The target is mRNA interferase YafQ from Actinomycetes: MPEREIAYRPAFLRDVKRLKRKHYDMEALKTAIQAVADRRADWLRQHRDHQLTGNLSAYRELHIAADWLLLYTIESDGTLVLARTGSHDQLL

The starting binder is a nanobody, numbered sequentially along its chain: QLQLVESGGGLVQAGGSLRLSCTASGSVTYMGWFRQGPGKEREFVAYIMQLLDITYYADSVKGRFTISRDNAKNTLYLQMNSLKSEDTAVYYCAASTGIRTSNLVWGKGTRVTVSS

Folding the sequences together gives this model.
């Protein structure tokens, strides 16, 4: 069992469908999600996982690859909520 | 309204195998198996996250049980091998239709009895 339950927002589902159509490496995305869910500290540090600032301070982001971000939140009960994934321009 | 129909429960000798199935009537975000033994609380067995087929198992079943899904049939499977008497329980299929796992829809359950 992962240390965190995983959930996702409808926008995340749409993002994944778009990236699948563009032939992005879905195994890389799966690895990133599992690293967050399992609190894999070394992996997260190497992928520049960090809290966003300002209006987005509830969100964390990490870099799956060049110009490929994963945005997520951790709810008060510890649940990982996957918010968005895609390029910097699409998300920000 | 989402409905879940389980099948495949039965009586089996210890060391044996059984395969449970669960068909969902509509789109789901998570599907999984829980079980409730006599006099016990319902406990997690395994789940699969639909989007990327990410799987998780309870430690008590890891290596013996395999969860899988046939997307074309909208059907979840639980292959149970090396069954033990402590696996005796009612097994429930559960699924979420939203972004939260706190609002699970439950099947009616299928009984598995493991005799020694």
């Amino acid at each position: 069992m992962p240390e965190r339950e995983i959930a996702y927002r409808p926008a995340f589902l749409r993002d994944v469908k778009r990236l699948k159509r563009k032939h992005y490496d879905m195994e890389a995305l799966k690895t990133a999600i599992q690293a967050v869910a399992d609190r894999r500290a070394d992996w997260l540090r190497q992928h520049r996982d960090h809290q966003l600032t300002g209006n987005l301070s509830a969100y964390r982001e990490l870099h799956i690859a060049a110009d490929w971000l994963l945005l997520y939140t951790i709810e008060s009960d510890g649940t990982l909520v996957l918010a968005r994934t895609g390029s910097h321009d699409q998300l920000l | 309204q989402l409905q879940l129909v389980e099948s495949g429960g039965g009586l089996v000798q210890a060391g044996g195998s059984l395969r449970l199935s669960c068909t969902a009537s509509g789109s789901v975000t998570y599907m999984g198996w829980f079980r409730q033994g006599p006099g016990k609380e319902r406990e997690f067995v395994a789940y699969i996250m639909q989007l990327l087929d990410i799987t998780y198992y309870a430690d008590s079943v890891k290596g013996r049980f395999t969860i899988s899904r046939d997307n074309a049939k909208n059907t979840l499977y639980l292959q149970m091998n090396s069954l033990k008497s402590e696996d005796t329980a009612v097994y429930y299929c559960a699924a979420s239709t939203g972004i939260r796992t706190s609002n699970l829809v439950w099947g009616k359950g299928t009984r598995v009895t493991v005799s020694s």

The structures and binding effects described here, however plausible, are all computed predictions rather than measurements.

The first candidate is I54E/I99F/T101Y, and here's what it does to this binder: it sharply lowers predicted affinity. In the starting nanobody, Ile54 rests against the target's helical Lys30, Ile33 and Gln34, Ile99 lies on the target's Tyr8 and Arg9, and Thr101 hydrogen-bonds to its Glu5. The variant can't be placed reliably on the target. Putting a charge against Ile33 could be costly, but the three replacements can't be judged separately.

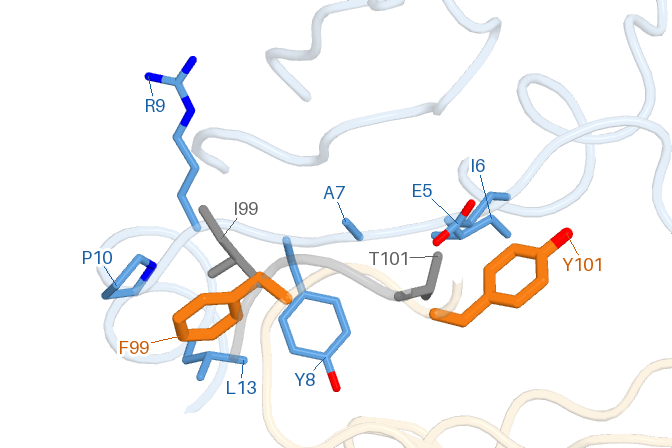
I99F and T101Y beside target residues Glu5 through Pro10 and Leu13, with old side chains in gray, new ones in orange and the target's residues in blue. Only one of the repeated predictions is pictured each time, with dashes for its possible hydrogen bonds; the discussion ignores those that don't recur across predictions.

Note on Y56D: predicted binding goes down. The binder's Tyr56 lies against Met1 and Pro2 at the target's N-terminus, and with aspartate there is no dependable model of the complex. A short, charged side chain is probably a poor substitute for an aromatic ring beside these two nonpolar residues.

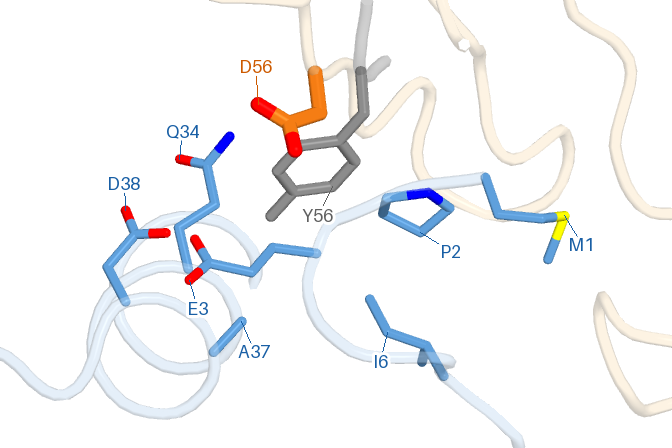
Y56D with the target's Met1, Pro2, Gln34 and Asp38 among its neighbors.

So, the Y47H variant versus the working design, which is still the starting sequence: the variant is predicted to bind far more weakly. The binder's Tyr47 sits against the target's Pro2, and the histidine version has no clear binding arrangement. Proline often pairs well with tyrosine's ring, and the smaller, more polar histidine may give it too little surface.

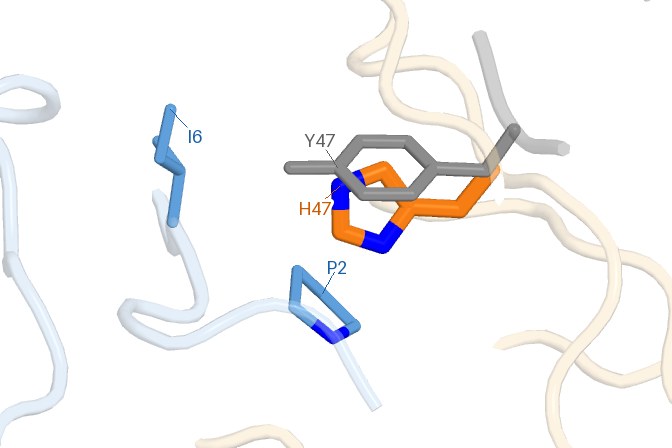
Y47H next to the target's Pro2 and Ile6.

The short version for M49Y: likely no change in predicted binding. The binder's Met49 touches Ile6 and Tyr8 on a target strand. Tyrosine keeps the Ile6 contact and adds a hydrogen bond to that residue's backbone, but lets go of Tyr8. The binder's Tyr30 also loses its hold on Ile6, and its Leu51 leaves the target's Val16. The gain and losses seem to cancel, and Met49 stays.

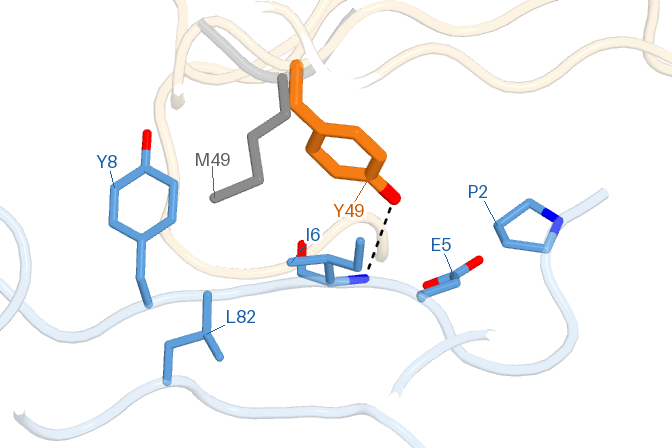
M49Y among the target's Pro2, Glu5, Ile6, Tyr8 and Leu82.

Introducing D53G into the binder keeps its computed affinity about the same. Aspartate and glycine both only graze the target's Lys30, so the negative charge appears to add little despite the nearby lysine. The binder's Tyr56 loses contact with the target's Met1, and the replacement isn't kept.

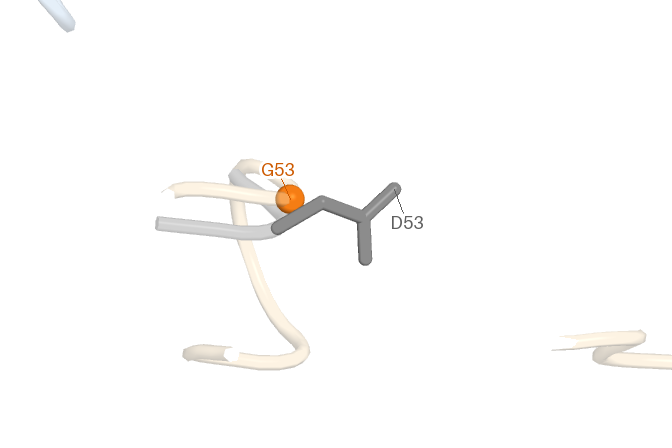
D53G on the binder, with no target residue close enough to draw.

Here's what I99L does to this binder: it leaves modelled affinity roughly unchanged. Where isoleucine leans on the target's Tyr8 and Arg9, leucine reaches Pro10 and makes a backbone-to-backbone hydrogen bond with Tyr8. The binder's Arg100 gains a salt bridge to the target's Glu5, while its Tyr56 comes away from the target's N-terminus. It looks like an even trade, and the working design stays as it is.

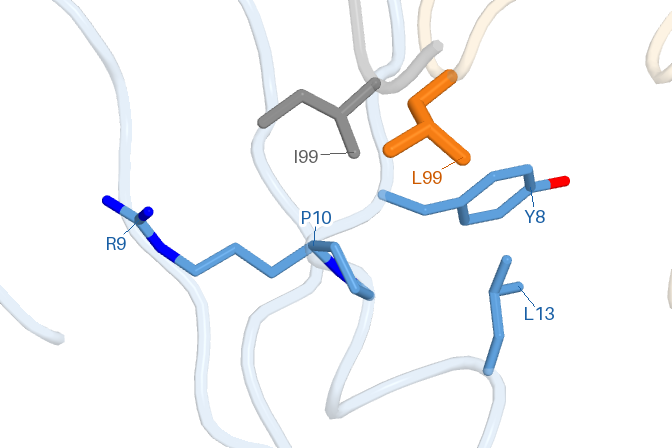
I99L beside the target's Tyr8, Arg9, Pro10 and Leu13.

Note on T101W: predicted binding goes up a lot, and this becomes the working design. The binder's Thr101 touches and hydrogen-bonds to the target's Glu5, whereas tryptophan merely brushes Ile6 next door. The binder's Arg100 settles onto the target's Ala7, but its Tyr30 and Met49 stop packing against Ile6. These contacts don't explain so large a gain.

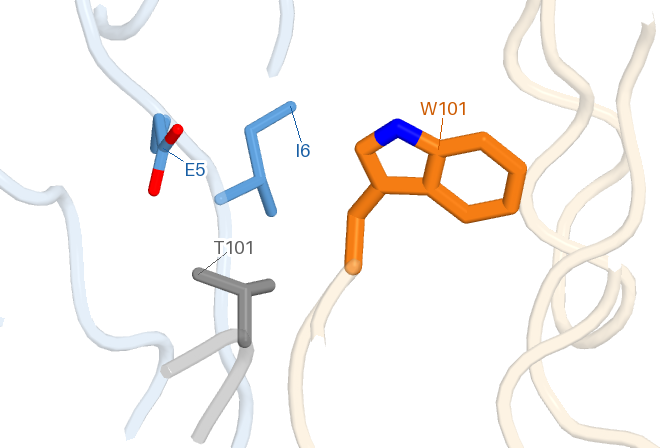
T101W near the target's Glu5 and Ile6.

So, the I99G variant versus the working design with Trp101: the variant is predicted to bind tighter, and it is carried forward. In this background, binder position 99 meets the target through a backbone-to-backbone hydrogen bond with Tyr8, both before and after. That bond needs no side chain, and glycine may let the loop settle against the strand more easily.

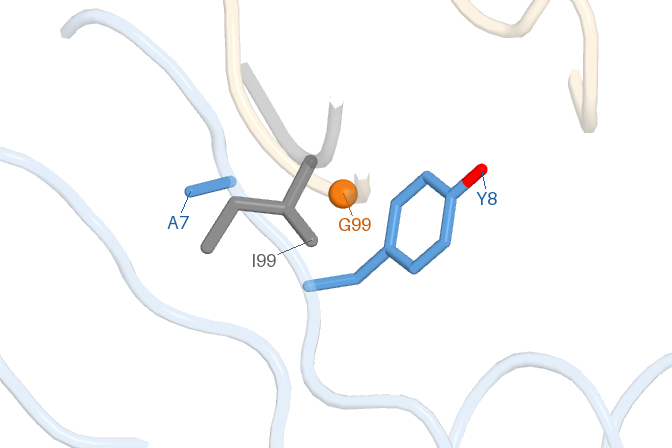
I99G alongside the target's Ala7 and Tyr8.

The short version for T29N: no real change in binding is expected. The binder's Thr29 only skims the target's Tyr8, and asparagine makes fuller contact with it. Touching an aromatic residue with a small polar group apparently counts for little here, so Thr29 remains.

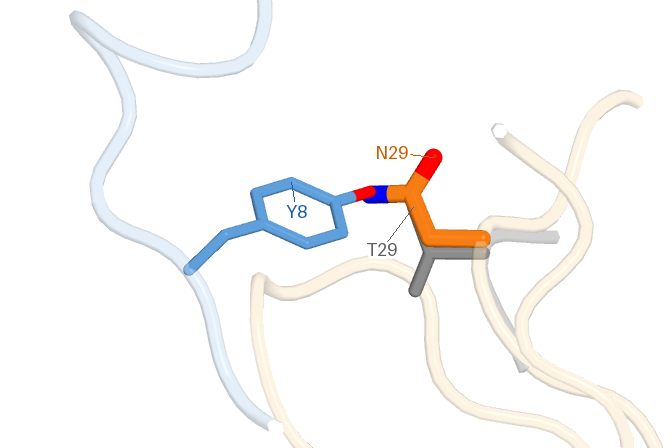
T29N next to the target's Tyr8.

Introducing Y30N into the binder greatly lowers its predicted affinity. The binder's Tyr30 does two jobs on the target strand, hydrogen-bonding to the backbone of Ile6 and resting on Tyr8. Asparagine hardly reaches Ile6. The nanobody shifts, losing hydrogen bonds from its backbone to the target's Lys20 and Lys30. Asparagine can form hydrogen bonds too, so what it lacks is probably tyrosine's length and ring.

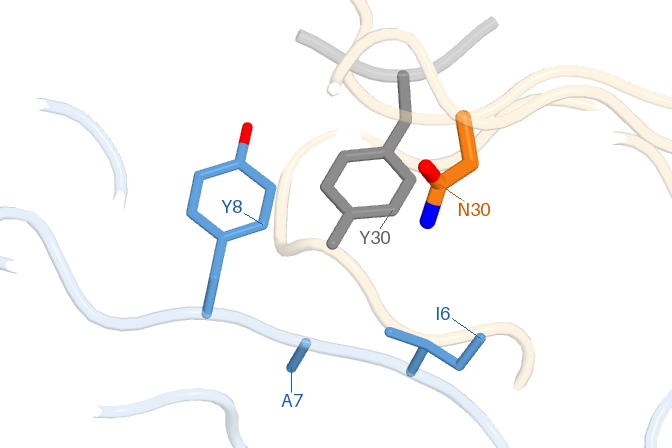
Y30N facing the target's Ile6, Ala7 and Tyr8.

Here's what G99N does to this binder: it keeps computed affinity about where it is. Asparagine preserves glycine's main-chain hydrogen bond with the target's Tyr8 and adds another from its side chain to the same residue's backbone. The extra bond may only repay the cost of taking an amide out of water. The working design keeps Gly99.

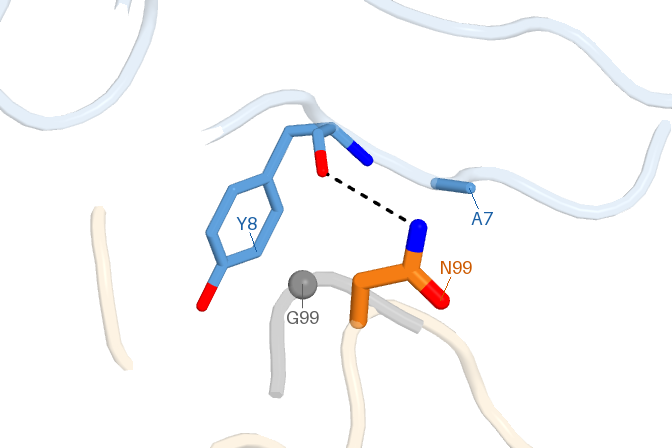
G99N beside the target's Ala7 and Tyr8.

Note on W101R: modelled binding goes down steeply. The binder's Trp101 has only a glancing contact with the target's Glu5, while arginine lies against that residue and hydrogen-bonds to it through the binder's backbone. No salt bridge appears, despite the opposite charges. The nanobody also moves, and its Tyr30 comes off the target's Tyr8. Tryptophan may therefore help indirectly, by favoring a binding arrangement that threonine and arginine support less well.

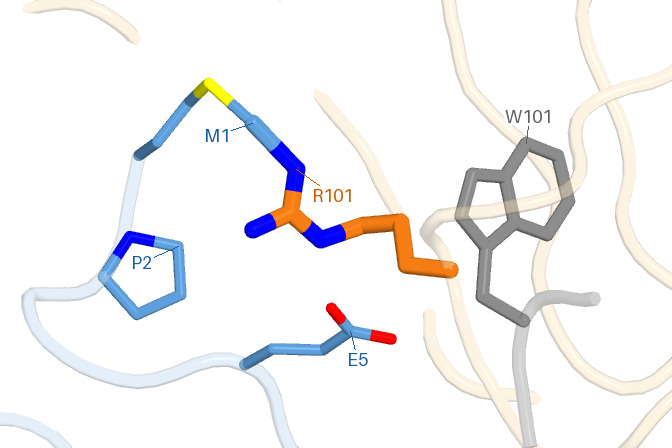
W101R with the target's Met1, Pro2 and Glu5.

So, the Y47L variant versus the working design: the variant is expected to bind more weakly. At this stage the binder's Tyr47 presses on the target's Glu5 and hydrogen-bonds to the backbone of Ile6. Leucine has no hydroxyl for that bond and makes only faint contact with the target's Pro2. Together with the histidine result, this suggests that neither a nonpolar side chain nor a small ring is enough here.

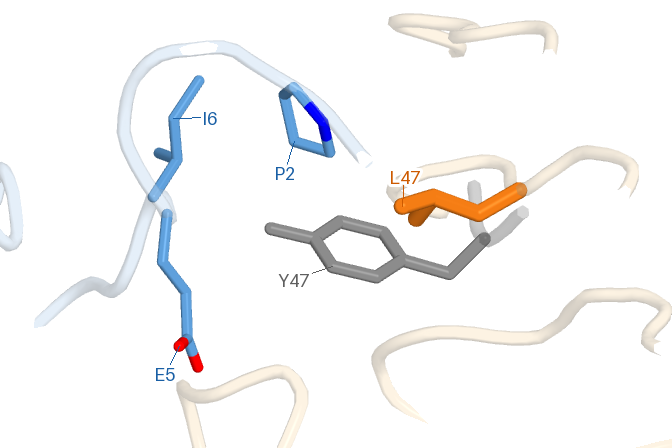
Y47L near the target's Pro2, Glu5 and Ile6.

The short version for T29D/T55M/G99M: better binding is predicted, and all three join the working design. Met99 keeps glycine's backbone hydrogen bond with the target's Tyr8 and adds packing against Tyr8 and Pro10. Asp29, like the threonine before it, just skims Tyr8, and binder position 55 trades a marginal contact with the target's Glu3 for one with Gln34. The binder's Phe44 and Tyr47 also gain contacts at the target's N-terminus. Flexible, nonpolar Met99 is a plausible contributor, but no candidate tests it alone.

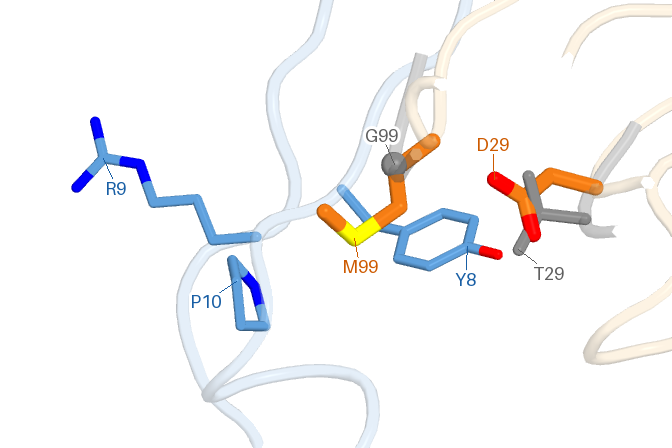
G99M and T29D around the target's Tyr8, Arg9 and Pro10.

Introducing L51H into the binder lowers its modelled affinity. The binder's Leu51 nestles into a hydrophobic patch formed by the target's Tyr8, Phe12, Leu13 and Val16. Histidine keeps the backbone hydrogen bond to the target's Lys20 but touches only Leu13 of those four, and the binder's Leu52 loses the target's Leu29. A polar ring seems ill suited to this patch, and a new hydrogen bond from the binder's Asp29 to Tyr8 doesn't make up the difference.

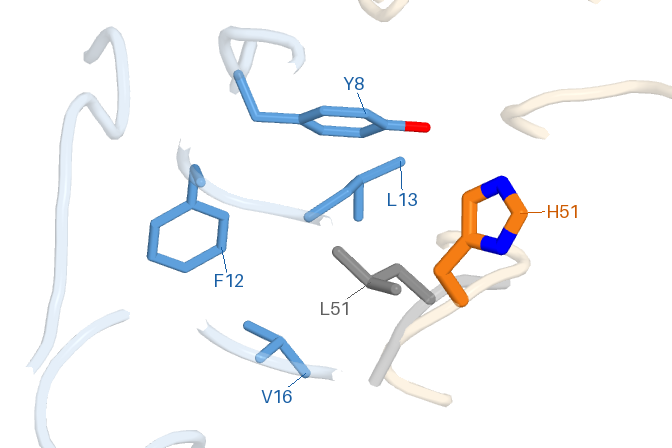
L51H among the target's Tyr8, Phe12, Leu13 and Val16.

Here's what Y47E does to this binder: it lowers predicted affinity by a wide margin. In the working design, Tyr47 covers the target's Met1 and Pro2, and with glutamate no trustworthy arrangement emerges. Removing the ring and putting a charge beside those nonpolar side chains is the likely problem.

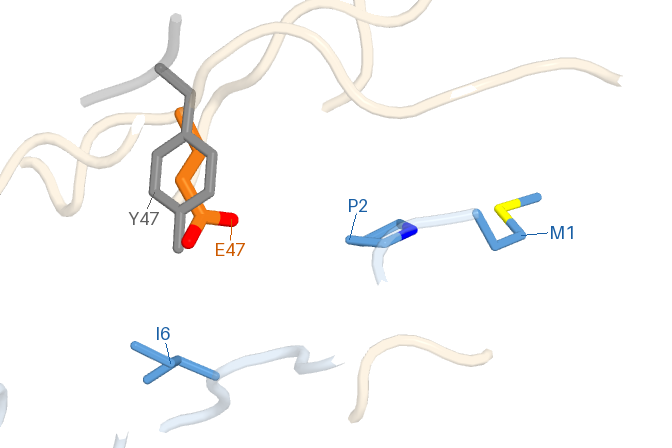
Y47E next to the target's Met1, Pro2 and Ile6.

The best design overall carries T29D/T55M/I99M/T101W and is predicted to bind far better than the start, with a confidently modelled interface: QLQLVESGGGLVQAGGSLRLSCTASGSVDYMGWFRQGPGKEREFVAYIMQLLDIMYYADSVKGRFTISRDNAKNTLYLQMNSLKSEDTAVYYCAASTGMRWSNLVWGKGTRVTVSS

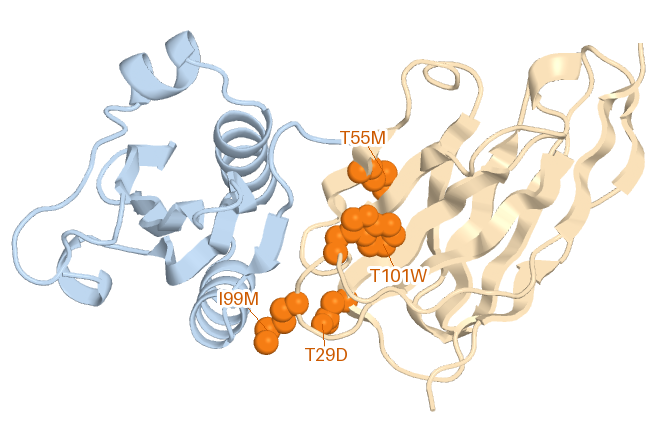
The whole final complex, with the target in pale blue, the binder in pale orange and the side chains that differ from the start as orange spheres.

Against this target, the predictions favor a binder that combines nonpolar packing with hydrogen bonds to the backbone of the Ile6 to Tyr8 strand. On the binder, that means tyrosine at 30 to reach the strand, tyrosines at 47 and 56 to cover the target's Met1 and Pro2, and leucine at 51 for the hydrophobic patch. In the final model, the binder's Leu52 and Ile54 add packing on the target's helices, its Phe44 touches Met1, and its Arg100 pairs with the target's Glu75, though none of these is tested alone.

Tryptophan at binder position 101 gives the largest predicted gain despite making little direct contact. Position 99 bonds through its backbone and accepts several side chains, with methionine in the best design, while positions 29 and 53 tolerate the replacements tried. The predictions argue against swapping the interface tyrosines for smaller or charged residues, putting a polar ring at 51, or placing arginine at 101. They also give little reward for an added hydrogen bond alone, as Tyr49 and Asn99 on the binder show.